# Substitutions in a minibinder against a Bacteroidales acyl-CoA thioesterase

Target, acyl-CoA thioesterase: MEDLENIHFNHSVGIQIRFNDIDQLGHVNNASQISFLDYGKVRYFEAMNNGEVDWRDAQFVIVNINVSYVEQIFMNDNIEVRTKITEIGNKSIKLLQMIVDRDNGHVKTVCHGVMCAFDMDTQQSVLVSQKWRDKINKFEVGSAD

Starting binder: MLPLTEEELSLARAIVKVAKEFHLEEGIDRDIYQVQFFRPGKVIYGSLDRNGNFSARAERILQ

Predicted structure:
Amino acid sequence: MEDLENIHFNHSVGIQIRFNDIDQLGHVNNASQISFLDYGKVRYFEAMNNGEVDWRDAQFVIVNINVSYVEQIFMNDNIEVRTKITEIGNKSIKLLQMIVDRDNGHVKTVCHGVMCAFDMDTQQSVLVSQKWRDKINKFEVGSAD
Amino acid sequence: MLPLTEEELSLARAIVKVAKEFHLEEGIDRDIYQVQFFRPGKVIYGSLDRNGNFSARAERILQ
């Protein structure tokens, strides 16, 4: 297993687990975990944009996720989603997310994502703008560990 | 869940086109693509087949 607990993140958001998140085995179901990760993405970009979420103006679209379910999550777990951008490519960015137990530091879920820069008007992929590169780099200062 | 609007369907198809281009560069070509996209306070999950037919599978409320 990677040394996941030593990866530094500048952003996290607490998750409220609800009854409908629980499967027949008493665990948070995989689909709910994907939605928690997606909520983390929304809040991450909101924080980067001075507290405003503009998900309706989707300037990055998800093109790939790879999710590893390391430990089961239970109703009473106190969890958060941690999010960072690890790489800025020409038309894409790579993200790392983790669902982590706040009480014991255990990593429950790891997600490696890829998003492409996307122009809502033309509905085509575009180069990651210098404005976005500057914003991401500023937000991720100190997280390259 | 409610039927997707024409705007939502257009967006879903555009996202799949971008994803196809990305995956083809990795040597992956598929007949069905999973797609997720954000709407006010929610995310929609579904699939798009090679014929452009969209099947919504789930809608999740974002906290």
């Amino acid at each position: 297993m990677e040394d996941l607990e030593n990866i530094h993140f500048n952003h996290s958001v607490g998750i409220q687990i609800r009854f409908n998140d629980i499967d027949q085995l008493g665990h948070v179901n995989n689909a709910s975990q994907i939605s928690f990760l997606d909520y983390g993405k929304v809040r991450y970009f909101e924080a980067m944009n001075n507290g405003e979420v503009d998900w309706r103006d989707a300037q990055f679209v998800i093109v790939n996720i790879n999710v590893s379910y390391v430990e089961q999550i239970f109703m009473n777990d106190n969890i958060e989603v941690r999010t960072k951008i690890t790489e800025i490519g020409n038309k894409s960015i790579k993200l790392l997310q983790m669902i982590v137990d706040r009480d014991n530091g255990h990593v429950k879920t790891v997600c490696h994502g890829v998003m492409c820069a996307f122009d809502m008007d033309t509905q085509q992929s575009v180069l990651v703008s210098q404005k976005w590169r500057d914003k991401i780099n500023k937000f991720e200062v100190g997280s390259a560990d | 869940m409610l039927p997707l609007t024409e705007e939502e369907l257009s967006l879903a198809r555009a996202i799949v086109k971008v994803a196809k281009e990305f995956h083809l560069e990795e040597g992956i070509d598929r007949d069905i693509y999973q797609v997720q996209f954000f709407r006010p306070g929610k995310v929609i999950y579904g699939s798009l087949d090679r014929n452009g037919n969209f099947s919504a599978r789930a809608e999740r409320i974002l906290q």

All structures and outcomes here were computed, and none has been tested experimentally.

## Helix 1 and strand 1

Round 1 tried Val18→Gln in the binder, which was predicted to diminish binding sharply. Val18, on helix 1, had rested against target Cys116, Phe118 and Ser125, and the variant could not be placed reliably. A polar amide probably suited this largely greasy patch poorly, and the starting design remained the template.

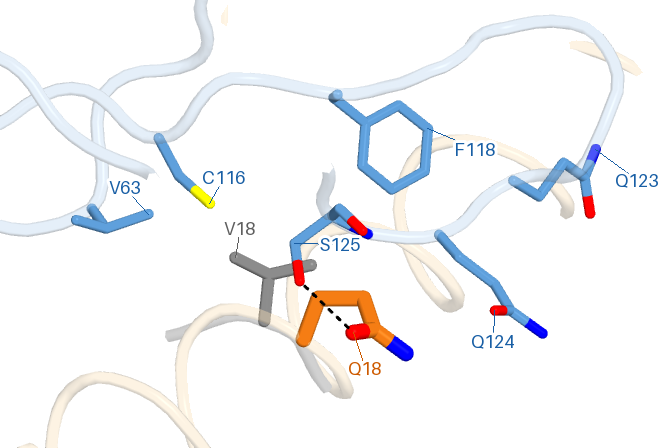
Val18→Gln near target Cys116, Phe118 and Ser125, with the old side chain gray, the new one orange and target residues blue. Throughout, dashed lines are the polar contacts of just the one model drawn; a bond that most other predictions lack is treated as absent in the text.

With Ser10→Leu/Ile15→His/Gln36→Tyr/Gln63→Met in round 2, predicted binding was greatly reduced. Binder Ser10, Gln36 and Gln63 had hydrogen-bonded to target Gln123, Asp38 and the Gln16 backbone, respectively, while binder Ile15 touched target Val61. No dependable complex emerged, and no single substitution could be blamed.

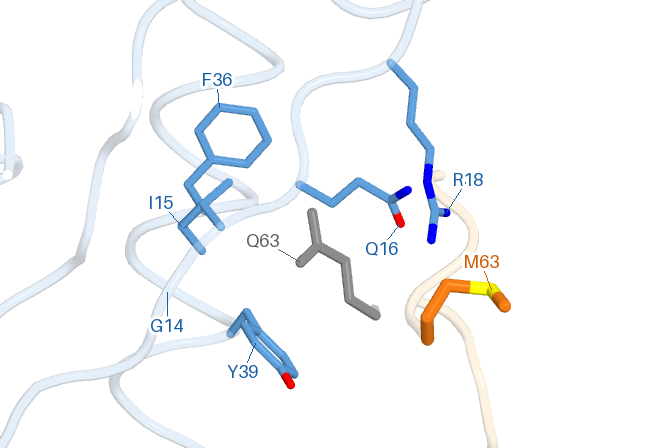
Gln63→Met, overlaid on the template's pose, near target Ile15, Gln16 and Tyr39.

Round 3's Gln36→Arg was predicted to boost binding substantially. On strand 1, the hydrogen bond to target Asp38 became a salt bridge, and a backbone hydrogen bond formed with target Ile62. These gains apparently outweighed the repulsion from nearby target Lys41 and the loss of binder Ser10's hydrogen bond. This became the template.

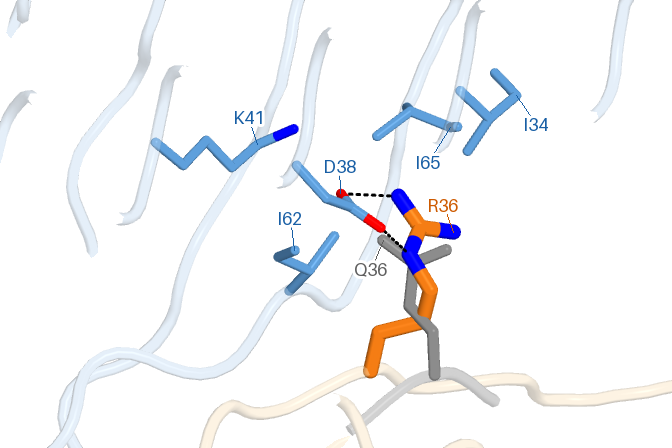
Gln36→Arg near target Asp38, Lys41 and Ile62.

## The far end of helix 1 and the adjoining loop

Phe22→Tyr, in round 4, was expected to reduce affinity considerably. Phe22 had nestled among target Val63, Ser92, Val114 and Cys116, but tyrosine kept only the valines, and the backbone bond to target Ile62 disappeared. The site may have had no room for a hydroxyl.

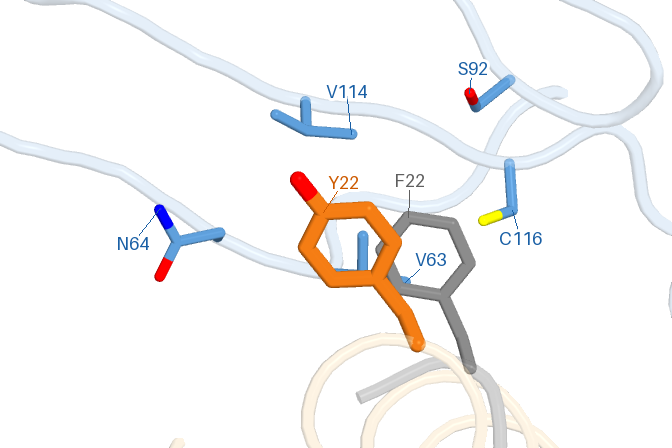
Phe22→Tyr near target Val63, Ser92, Val114 and Cys116.

In round 5, Arg30→Gln was predicted to be very harmful. The loop arginine had hydrogen-bonded to target Asn64, which glutamine only grazed. The binder shifted and lost its backbone bond to target Ile62, suggesting that a long side chain here helped hold it in position.

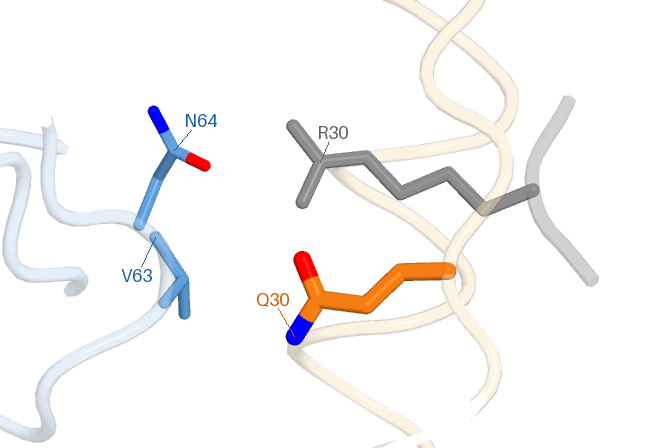
Arg30→Gln near target Val63 and Asn64.

Round 6 combined Leu11→His/Val18→Leu/His23→Thr/Phe38→Thr, and predicted binding was much reduced. The original residues had met target Met120, Phe118, Asn64 and Val42, respectively, among others. With both helix and strand altered, the binding mode became uncertain and the cause could not be isolated.

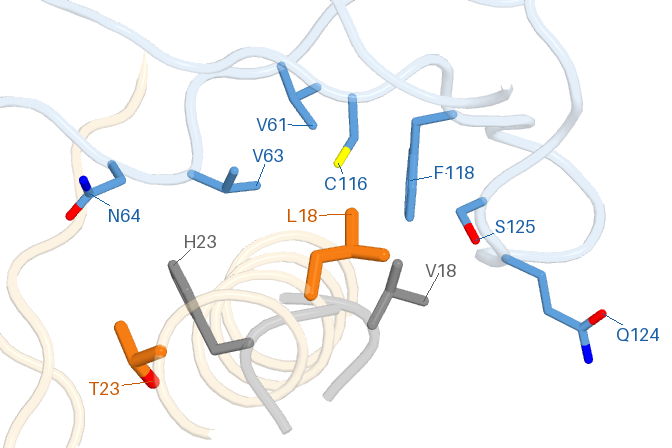
Val18→Leu/His23→Thr near target Val63, Asn64, Phe118 and Ser125.

His23→Tyr alone, in round 7, was predicted to diminish binding severely. Histidine had hydrogen-bonded to the backbone of target Val63 and leaned on Asn64. The variant found no convincing position, perhaps because tyrosine could not put a donor where the ring nitrogen had been.

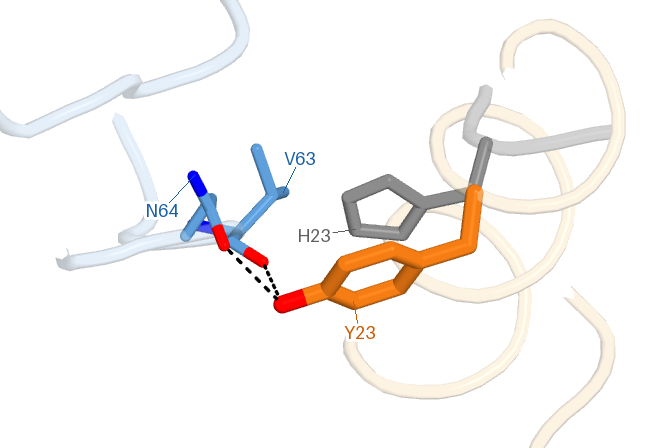
His23→Tyr near target Val63 and Asn64.

## Strand 1 and the hydrophobic face of helix 1

Round 8 tested Arg36→Glu, which was expected to reduce affinity greatly. The salt bridge with target Asp38 gave way to neighboring negative charges, a likely source of repulsion. Binder Arg30 also lost its bond to target Asn64, and a new salt bridge from binder Glu7 to target Arg56 did not compensate.

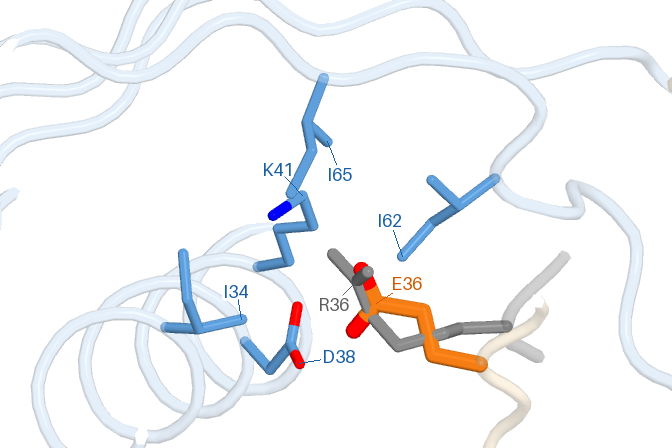
Arg36→Glu near target Asp38, Lys41 and Ile62.

For Val18→Phe/Arg30→Lys/Phe37→Met/Arg39→Gln in round 9, predicted binding was reduced. Binder Phe18 still met target Phe118, Lys30 kept the hydrogen bond to target Asn64, and Met37 added target Met120 to its Val61 contact. Binder position 39 stayed peripheral. These contacts did not explain the decline.

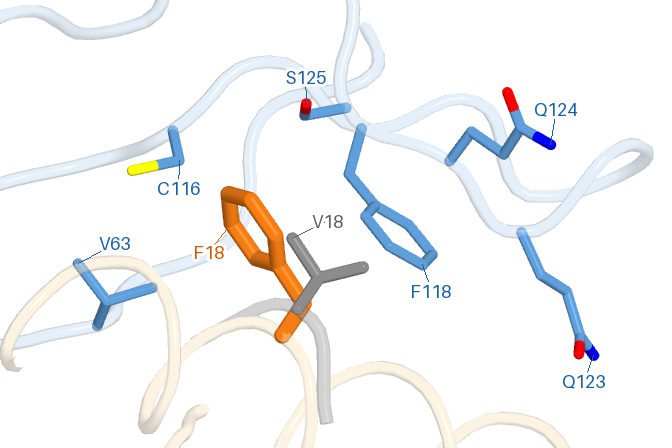
Val18→Phe near target Cys116, Phe118 and Ser125.

Round 10's Ile15→Leu was predicted to be highly harmful. The binder's isoleucine had touched target Val61 and Phe118, whereas the leucine variant could not be docked with confidence. Since both residues are hydrophobic and equal in size, branching next to the backbone may have mattered.

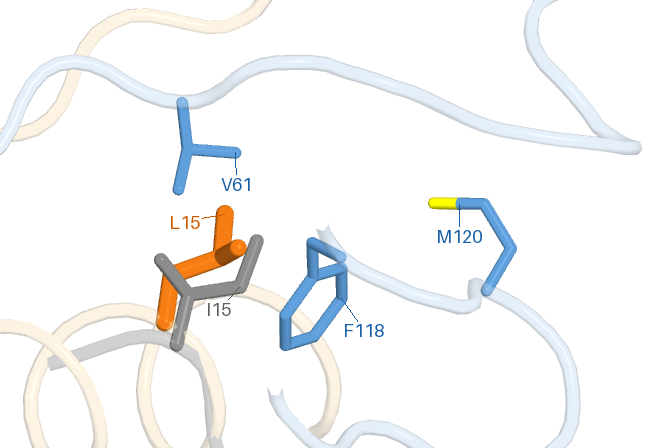
Ile15→Leu near target Val61, Phe118 and Met120.

Ala19→Val followed in round 11 and was predicted to diminish binding steeply. Alanine's methyl group had sat against target Val63, and valine gave no trustworthy complex. The helix probably lay too close to the target there to accept more bulk.

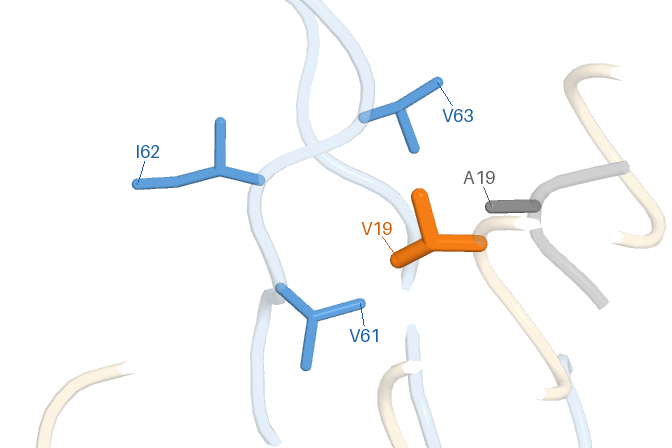
Ala19→Val near target Val61, Ile62 and Val63.

In round 12, Phe38→His left predicted binding far weaker. This strand 1 ring had lain against target Asp38, Lys41, Val42 and Ile62, with its backbone hydrogen-bonded to Gln59. The variant's placement was unreliable, plausibly because a smaller, more polar ring covered that surface poorly.

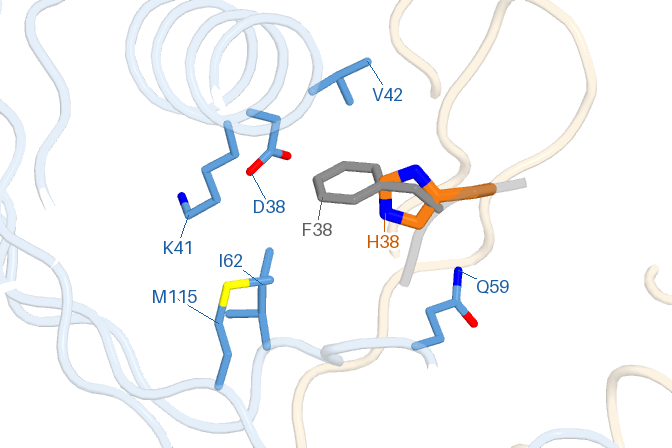
Phe38→His, overlaid on the template's pose, near target Asp38, Lys41, Val42 and Ile62.

Round 13 brought Ile15→Ala/Gln34→Tyr/Arg36→Ile/Phe37→Arg, a set expected to reduce affinity heavily. Binder Gln34 had made little contact, but the set removed the charge facing target Asp38 and the hydrophobic bulk beside target Val61. Either loss could have contributed, and no clear binding mode remained.

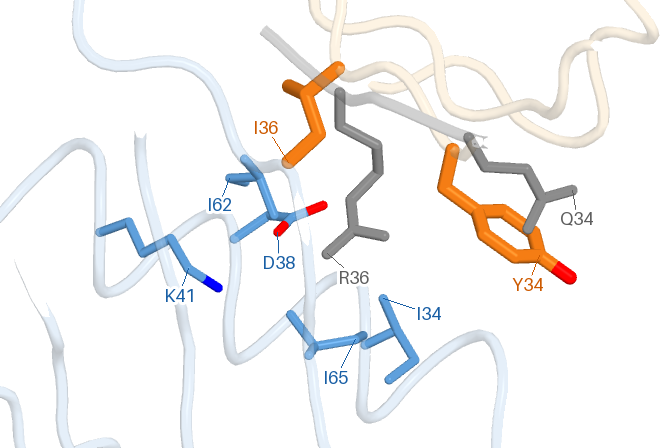
Arg36→Ile/Gln34→Tyr, overlaid on the template's pose, near target Asp38, Lys41 and Ile62.

Leu11→His/Ile15→Phe/Ala19→Val/Phe22→Leu, in round 14, was predicted to do great harm. It reshaped the helix face that had covered target Met120, Phe118, Val61 and Val63, leaving the complex ill defined. Ala19→Val had been damaging alone, so little could be concluded about the others.

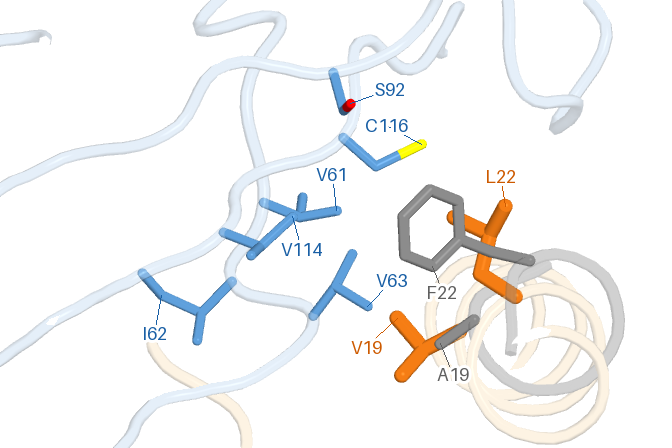
Phe22→Leu/Ala19→Val near target Val63, Val114 and Cys116.

## Around target Asp38 and Val63

Round 15 introduced Leu11→Ile/Ile15→Val/Arg36→Gln/Tyr45→Arg, and predicted binding was improved. Binder Ile11 and Val15 kept their predecessors' hydrophobic contacts. Binder Gln36 gave up the salt bridge to target Asp38 but retained the backbone bond to Ile62. On strand 2, Arg45 took over that bridge, where tyrosine had only brushed the aspartate, and binder Ser10 regained its bond to target Gln123.

Moving the charge may have satisfied target Asp38 while easing repulsion from Lys41, although no substitution was isolated. The whole set entered the template.

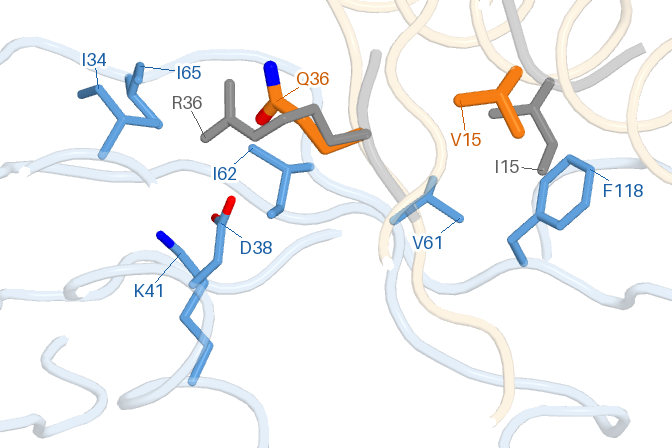
Arg36→Gln/Ile15→Val near target Asp38, Lys41, Val61, Ile62 and Phe118.

Round 16 tried Ala19→Arg, which was predicted to diminish binding drastically. Alanine had still been touching target Val63, and the arginine variant had no credible placement. As with valine, crowding was the likely cause, here compounded by a charge.

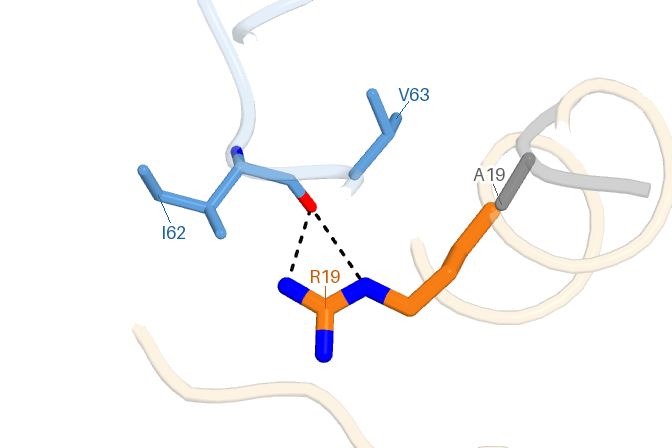
Ala19→Arg near target Ile62 and Val63.

## The interface as a whole

The best design came from round 15, with a confidently modelled interface and much stronger predicted binding than the start. It differed from the start by Leu11→Ile/Ile15→Val/Tyr45→Arg, since position 36 had returned to glutamine.

Final binder: MLPLTEEELSIARAVVKVAKEFHLEEGIDRDIYQVQFFRPGKVIRGSLDRNGNFSARAERILQ

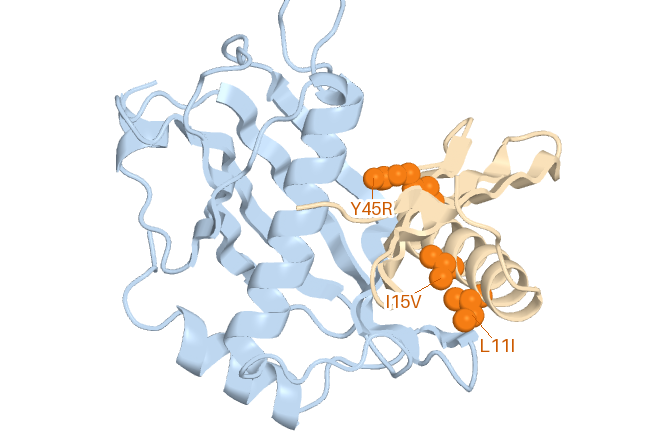
The final complex, with the target pale blue, the binder pale orange and side chains that differ from the start as orange spheres.

The predictions favored a closely fitted hydrophobic face on helix 1 over target Val61, Val63, Cys116 and Phe118. That meant binder Ile or Leu at 11, a β-branched Val or Ile at 15, Val at 18, Ala at 19 and Phe at 22. On strand 1, they favored Phe38 against target Val42 and Ile62, with the backbone of binder residue 36 bonded to that isoleucine.

Among polar contacts, they favored an arginine facing target Asp38, from binder position 45 or 36, along with His23 at the target's Val63 backbone and Arg30 reaching target Asn64. They disfavored an acid at binder position 36, extra bulk at 19, polar replacements at 18 or 38, and even such conservative changes as Leu at 15 or Tyr at 22.